Small edits to a minibinder for a bacterial potassium channel domain

The target is the inward rectifier potassium channel C-terminal domain-containing protein, from Bacteria; the sequence shown may be one domain of it.

Target sequence: MSLALATGLFFARFSRPTARIIFSKQALIAPYQSGTSLQFRIANLRDNVIVDLEGKLLLMTVENNSGQLRRRYYELKLERQSINFFPLAWTVVHPIDESSPFFGKNDSDLASLQAEIMILIKGFDDTFSQVVHTRYSYRFDEILWGARFVPIFYIDKQGDVILELDRISETVTAELA
Starting binder sequence: SNKLKMSPRQFEALKKEVKRLGEKHGVDVDVDSVKQINDLKKLFKELRKKGLVKYFPEIDDFLNEIPDQ

The predicted pose of the binder on its target:
């Protein structure tokens, strides 16, 4: 193996590019089954293959405990903690059931709690045989209540699947139950 | 860019992953006849009937979010 080729393979293997994942500008409180959910949408900006993509979400709050402010962290259960294959886009869903820290809370409650959703996305880039990850967050004022993401996929004239990336954050109003 | 396209690499990798998961769960998957997106949609409808969605829910995502041409 030539020195130039071996050097290129070494740098590709040990260079840790951030995942080129774009997030919707807002997270949503959206209708989900018989209740509601917290949702956001991500897209893969590269043409690589990412497998076993998993998400971990935490809710951080600032709570007043007898006049003292304390930070609290709550794990958010996901509808699907991982997906097998991430080619273009994924809508991440946290159902708001009775075990959710969001249960029974409105936008004013989240504002009073200074709520922030902290996100870690991790996956395996099968194209370059390396782990990739990215981080993101949504503050309470970046949560849109009573909305649903619009569809952003279509099939073009050549029969290829197209993602309309500029519409990743686009929503329509959806009444909450 | 404003638009992203499912690449040939991604398309072939999706077929490989579907076959791998089918084999893991005892579902026979014929990916060799899948040449274009419409073939994949037909295959995914068949695999939904065979219960593979339980292990590969992306099948439902694909069928529900990508309209027919």
């Amino acid at each position: 193996m030539s020195l130039a080729l071996a050097t290129g393979l070494f740098f590709a293997r040990f260079s840790r590019p951030t995942a080129r994942i774009i997030f919707s500008k807002q997270a949503l409180i959206a209708p989900y089954q018989s209740g509601t959910s917290l949702q956001f949408r991500i897209a893969n900006l590269r043409d690589n293959v990412i497998v076993d993509l998993e998400g971990k979400l935490l809710l951080m709050t600032v709570e007043n405990n007898s006049g003292q402010l304390r930070r609290r962290y709550y794990e958010l259960k996901l509808e699907r903690q991982s997906i097998n294959f991430f080619p273009l886009a994924w809508t991440v869903v946290h159902p708001i059931d009775e075990s959710s820290p969001f249960f029974g809370k409105n936008d004013s409650d989240l504002a009073s709690l200074q709520a922030e959703i902290m996100i870690l996305i991790k996956g395996f880039d099968d194209t370059f045989s390396q782990v990739v990850h990215t981080r993101y967050s949504y503050r309470f004022d970046e949560i849109l209540w009573g909305a649903r993401f619009v569809p952003i996929f279509y099939i073009d004239k050549q029969g290829d699947v197209i993602l309309e990336l500029d519409r990743i954050s686009e929503t329509v109003t959806a009444e909450l139950a | 860019s404003n638009k992203l396209k499912m690449s040939p690499r991604q398309f072939e990798a999706l077929k490989k992953e579907v076959k791998r998961l089918g084999e893991k769960h005892g579902v026979d998957v014929d990916v060799d006849s899948v040449k274009q997106i419409n073939d994949l949609k037909k295959l995914f409808k068949e695999l939904r009937k065979k219960g593979l969605v339980k292990y590969f829910p992306e099948i439902d995502d694909f069928l529900n979010e990508i309209p027919d041409q």

Everything below, structures and effects alike, comes from a structure prediction model; nobody has measured binding for any of these designs.

1. Q: Residue 17 of the binder lies in helix 1. What happens when E17K turns its negative charge into a positive one? A: The edit is predicted to be harmless, with no real gain either, so the starting design remains the baseline. In the baseline, the binder's E17 sits near the target's D52, two negative charges side by side. K17 removes that clash but finds no partner, only grazing the target's N84. Elsewhere, the binder's S7 gains a contact with D47 while L21 loses one with N84. Relieving a repulsion probably counts for little here when no new attraction replaces it.

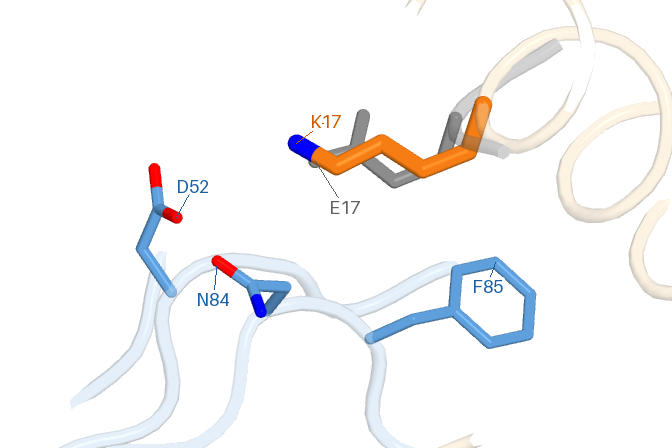
Close-up of E17K, with the old side chain in gray, the new one in orange and the target's D52, N84 and F85 in blue. These views use one predicted model apiece and draw its polar contacts as dashes; the text counts only contacts that most of the models share.

2. Q: L4 is in the binder's strand 1. How does the design respond to L4M, which trades one hydrophobic side chain for a longer, more flexible one? A: This variant is predicted to be harmful, and L4 stays in the baseline. The contacts do not make the reason obvious. L4 rests against the target's L45, L163 and L165, and its backbone hydrogen-bonds with the backbone of L163. M4 keeps all of that and adds N44. The one recorded loss is elsewhere, between the binder's P67 and the target's Y154. Perhaps the more compact leucine simply suits this greasy patch better.

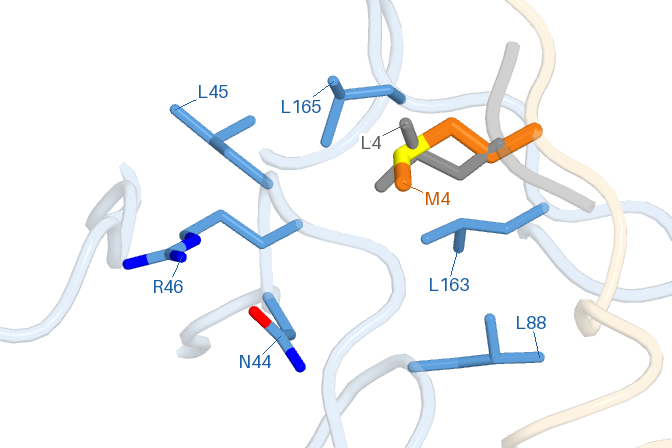
Close-up of L4M, with the target's N44, L45, R46, L88, L163 and L165.

3. Q: E65 is near the end of the binder's helix 3. What does E65L do by putting a hydrophobic side chain in place of a charged one? A: Here the edit is predicted to be harmful, so the baseline is unchanged. E65 only brushes the target's F153, whereas L65 makes a proper contact with it. That gain comes with losses nearby and further off: the binder's I66 gives up F153 and V161, and S7 no longer hydrogen-bonds to the backbone of D47. The added greasy contact may not make up for the contacts it appears to displace.

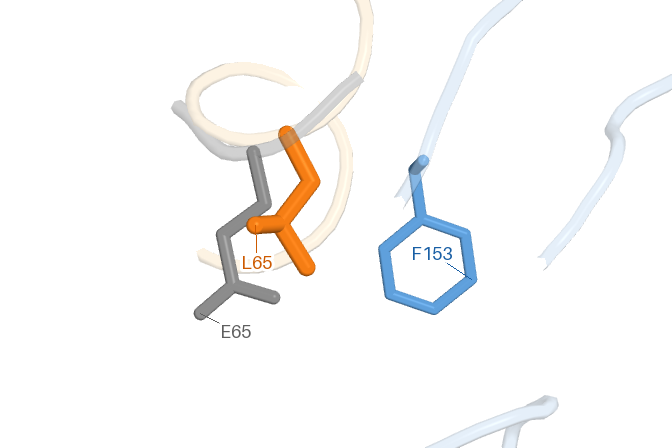
Close-up of E65L, with the target's F153.

4. Q: A13 is in the binder's helix 1. Does the design change with A13F, which replaces a very small side chain with a large aromatic one? A: It does: the variant is predicted to be harmful, and A13 is kept. Alanine already touches the target's V49 and F85. Phenylalanine holds both and reaches V51 as well, so the contacts alone would suggest an improvement. A likely explanation is size, with the large ring asking for more room than this spot comfortably offers.

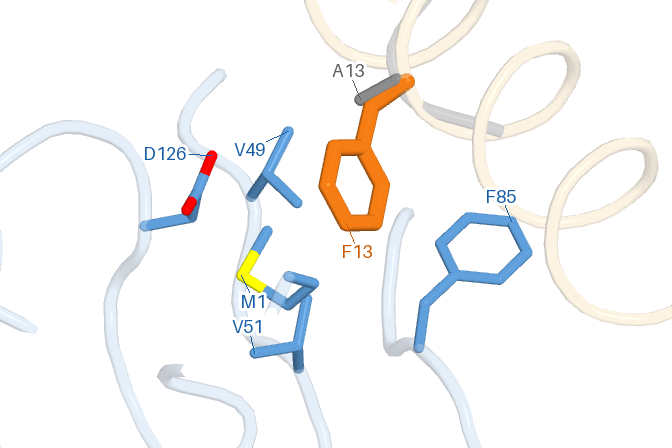
Close-up of A13F, with the target's M1, V49, V51, F85 and D126.

5. Q: S1 is the first residue of the binder, in a loop. What is the effect of S1N, an exchange of one small polar residue for another? A: The model treats this edit as neutral, and the baseline carries on with S1. Serine has only a faint contact with the target's L165, and asparagine has no steady contact with the target at all. With so little at stake to begin with, a change between two uncharged polar residues would be expected to matter little.

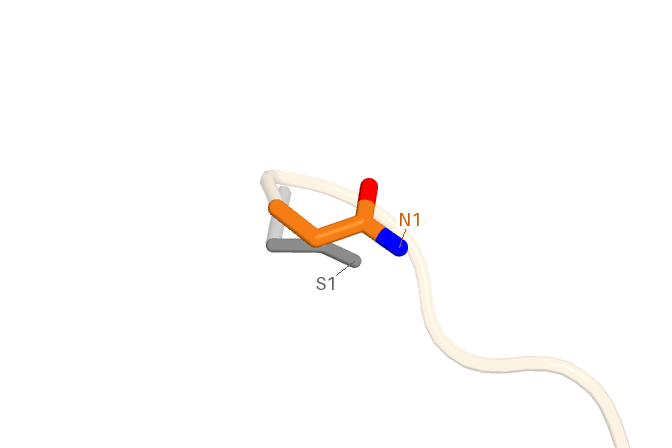
Close-up of S1N, where no target residue is near enough to be drawn.

6. Q: I37 is in the binder's helix 2. How does I37Y fare, bringing in an aromatic ring with a hydroxyl group? A: The edit is predicted to be helpful, and Y37 joins the baseline. Both side chains rest on the target's I155 and V161, so the partners at this position do not change. Around it, the binder's F62 gains contacts with P87 and F153. There are costs too: L21 loses N84, P57 loses R80, E58 loses a hydrogen bond to N84, and D61 comes near the like-charged E79. Tyrosine's larger, aromatic surface may cover the same hydrophobic patch more fully.

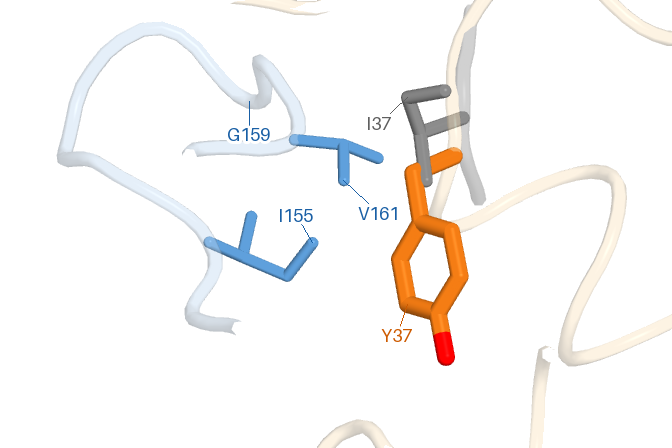
Close-up of I37Y, with the target's I155, G159 and V161.

7. Q: P67 is in the loop near the binder's C-terminus. What follows from P67G, which removes the side chain altogether? A: This one is predicted to be harmful, so P67 stays. In the current baseline, proline rests on the target's P151. Glycine loses that contact, though its backbone now hydrogen-bonds with the backbone of F153, and the binder's E58 gains a contact with N84. Glycine is also far more flexible than proline, and a looser chain end may cost more than the new hydrogen bond returns.

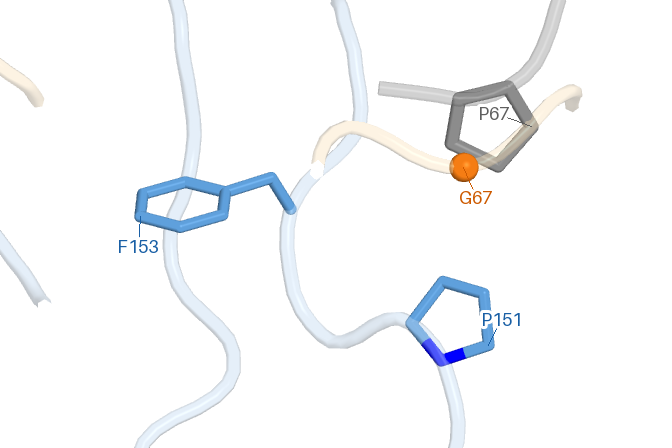
Close-up of P67G, with the target's P151 and F153.

8. Q: F62 is in the binder's helix 3. What does F62W do, enlarging one aromatic side chain into another? A: The variant is predicted to be helpful, and W62 enters the baseline alongside Y37. Phenylalanine touches the target's P87 and F153; tryptophan keeps both and adds V161. Elsewhere, the binder's K3 gains Y154, E58 gains R80, and D61 is no longer close to the like-charged E79. The bigger aromatic surface probably fills more of this hydrophobic area.

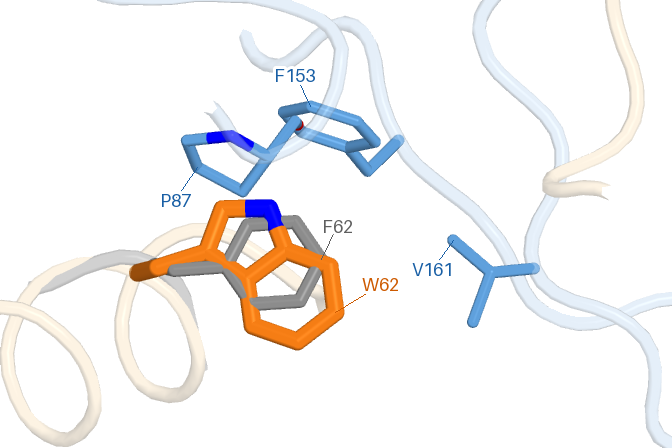
Close-up of F62W, with the target's P87, F153 and V161.

9. Q: K3 is in the binder's strand 1. Does K3H, which swaps a long charged side chain for a shorter ring, alter the design? A: Hardly: the edit is predicted to be harmless, and K3 is retained. Lysine hydrogen-bonds to the target's Y154 and touches Y154 and I162. Histidine keeps I162, loses Y154 and picks up E164, while the binder's I66 also loses Y154. The gain and the losses seem roughly to cancel, which hints that this position tolerates different polar side chains.

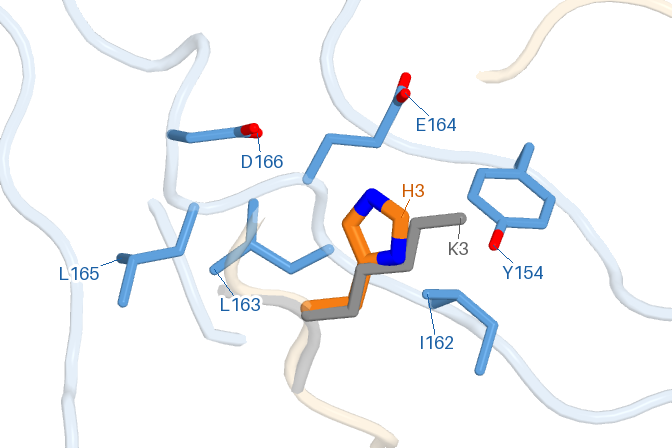
Close-up of K3H, with the target's Y154, I162, L163, E164, L165 and D166.

10. Q: Back at the binder's loop residue 67, how does P67K do, with a long positive side chain in place of proline? A: It is predicted to be harmful, and P67 remains in the baseline. On contacts alone K67 looks richer: it keeps the target's P151 and adds Y154, a salt bridge with E164 and a backbone-to-backbone hydrogen bond with F153. Against that, it sits near the like-charged R167, and the binder's R9 loses T127. Glycine and lysine both give up proline's rigidity, so stiffness in this loop may be what matters.

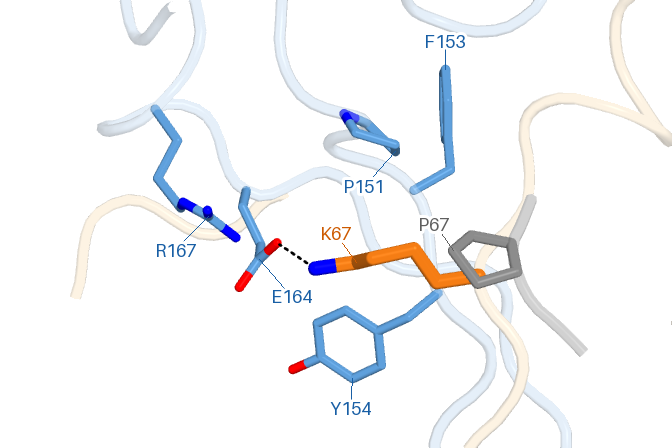
Close-up of P67K, with the target's P151, F153, Y154, E164 and R167.

11. Q: M6 is in the loop between the binder's strand 1 and helix 1. What does M6Y do, replacing a flexible side chain with a bulky ring? A: The edit is predicted to be very harmful, and M6 stays. Methionine touches the target's L88 and V161 and pairs with V161 backbone to backbone. Tyrosine keeps all of this and adds P87, so the local contacts do not account for so large a drop. The recorded losses, K3 with Y154 and E58 with R80, lie elsewhere. The rigid ring may be a poor match for this site.

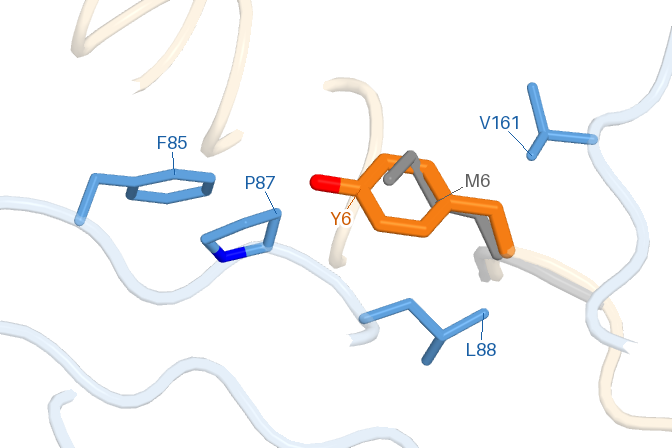
Close-up of M6Y, with the target's F85, P87, L88 and V161.

12. Q: What if the binder's residue 6 becomes smaller instead, as in M6V? A: This variant too is predicted to be very harmful, leaving the baseline as it was. V6 retains L88, V161 and the backbone hydrogen bond, and the binder's I66 even gains V161. K3 loses Y154 and E17 loses F85, modest changes beside the size of the effect. Since a bulkier and a shorter residue both do badly, methionine's long, flexible shape may be what suits this spot.

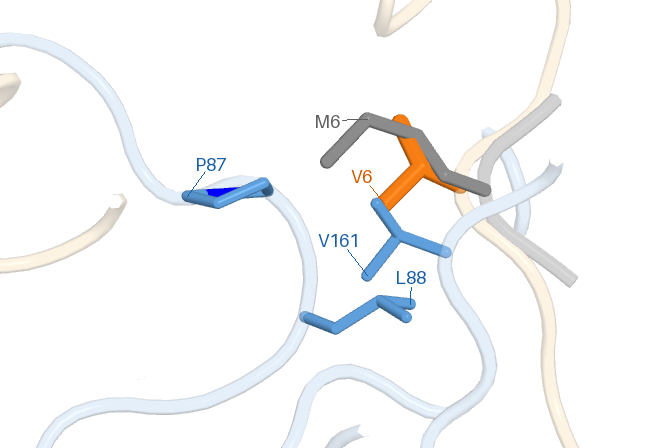
Close-up of M6V, with the target's P87, L88 and V161.

13. Q: I66 is in the binder's C-terminal loop. What does I66V do, trimming a hydrophobic side chain slightly? A: The model predicts a harmful effect, and I66 is kept. Isoleucine reaches the target's F153, Y154 and I155; valine holds F153 and I155 but lets go of Y154. The binder's M6 also loses V161. The smaller side chain probably covers less of the hydrophobic surface.

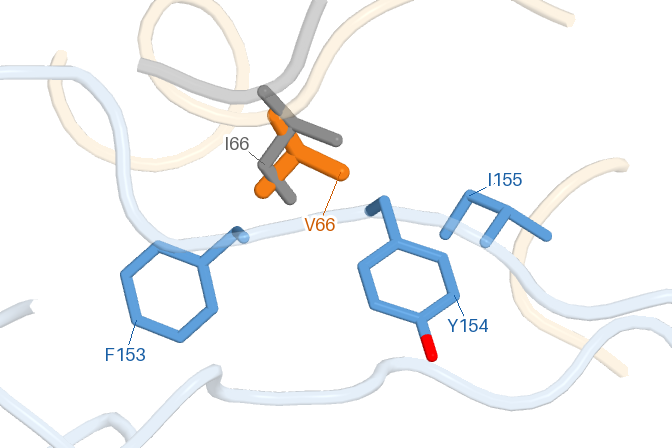
Close-up of I66V, with the target's F153, Y154 and I155.

14. Q: At the binder's residue 65 in helix 3, what does E65I do, again replacing the charge with a hydrophobic side chain? A: The prediction is very harmful, and E65 stays. Glutamate only skims the target's P151 and F153. For I65 the model cannot settle on a trustworthy placement of the binder, so there are no new contacts to interpret. Together with E65L, this suggests that a charged, water-friendly residue suits the position better than a greasy one.

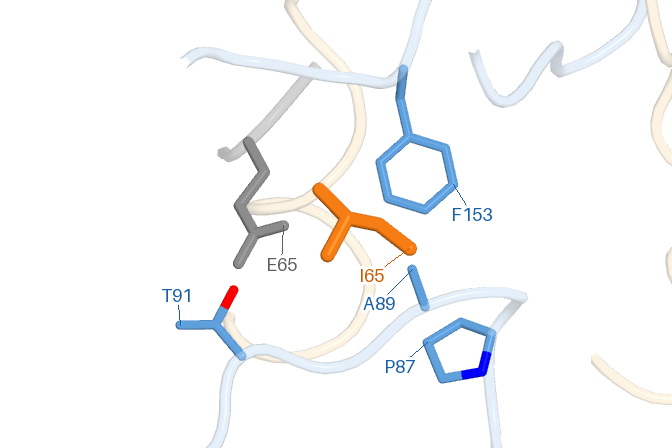
Close-up of E65I, laid onto the earlier design's pose, with the target's P87, A89, T91 and F153.

15. Q: Does the binder's residue 62 need an aromatic ring? W62L puts a smaller, non-aromatic hydrophobe there. A: Losing the ring is predicted to be harmful, so W62 remains. Leucine still touches the target's P87 and F153 but loses V161. Elsewhere, the binder's K3 loses Y154, and E58 exchanges R80 for N84. The reduced hydrophobic surface is a likely reason, in keeping with the change from phenylalanine to tryptophan.

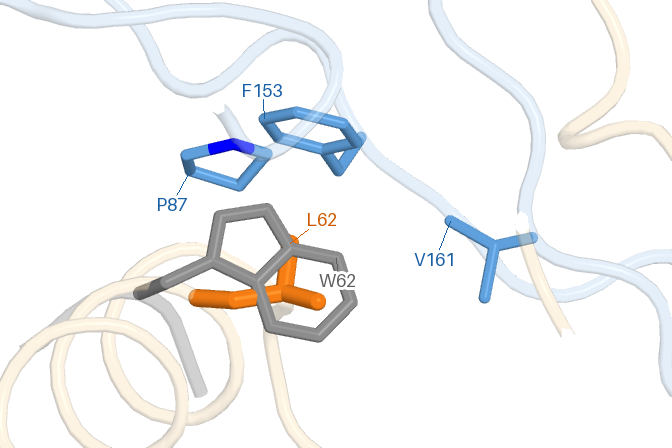
Close-up of W62L, with the target's P87, F153 and V161.

16. Q: What does A13P do in the binder's helix 1, where proline takes the place of alanine? A: It is predicted to be harmful, and A13 stays. Alanine's contacts with the target's V49 and F85 fade to slight touches. M6 gains P87, E17 gains N84 and E58 gains F85, but K3 loses Y154 and L4 loses both L45 and L165. Proline fits poorly inside helices, so the edit may disturb the helix itself.

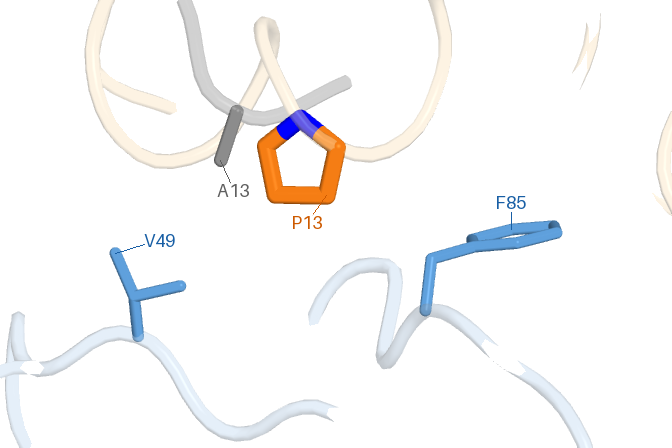
Close-up of A13P, with the target's V49 and F85.

The overall best design is the start plus two edits, I37Y and F62W. It is predicted to be far better than the starting design.

Final binder sequence: SNKLKMSPRQFEALKKEVKRLGEKHGVDVDVDSVKQYNDLKKLFKELRKKGLVKYFPEIDDWLNEIPDQ

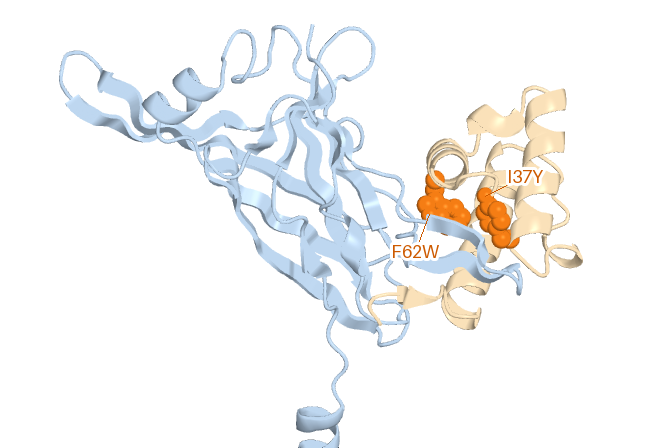
The whole final complex, with the target in pale blue, the binder in pale orange and the changed side chains, Y37 and W62, as orange spheres.

What does this target want from a binder? The predictions favor broad aromatic side chains over its hydrophobic patch: tyrosine at 37, against I155 and V161, and tryptophan at 62, against P87, F153 and V161. Beside them, isoleucine at 66 does better than the smaller valine. In strand 1, leucine at 4 is preferred to methionine, while at 6 methionine is strongly preferred to both tyrosine and valine, for reasons the contacts leave open.

Position 13 favors small alanine over bulky phenylalanine or helix-breaking proline. Position 67 favors proline over glycine or lysine, even though both of those gain a hydrogen bond. Position 65 is best left as glutamate, since both hydrophobic replacements do worse. Positions 1, 3 and 17 tolerate the single edits tried there.

The final model also shows salt bridges from the binder's K5 to D160, R9 to D47 and D61 to R80. These look worth keeping, though no edit tests them. The main thing to avoid is judging an edit by its contacts alone: several variants here gain contacts and are still predicted to be worse.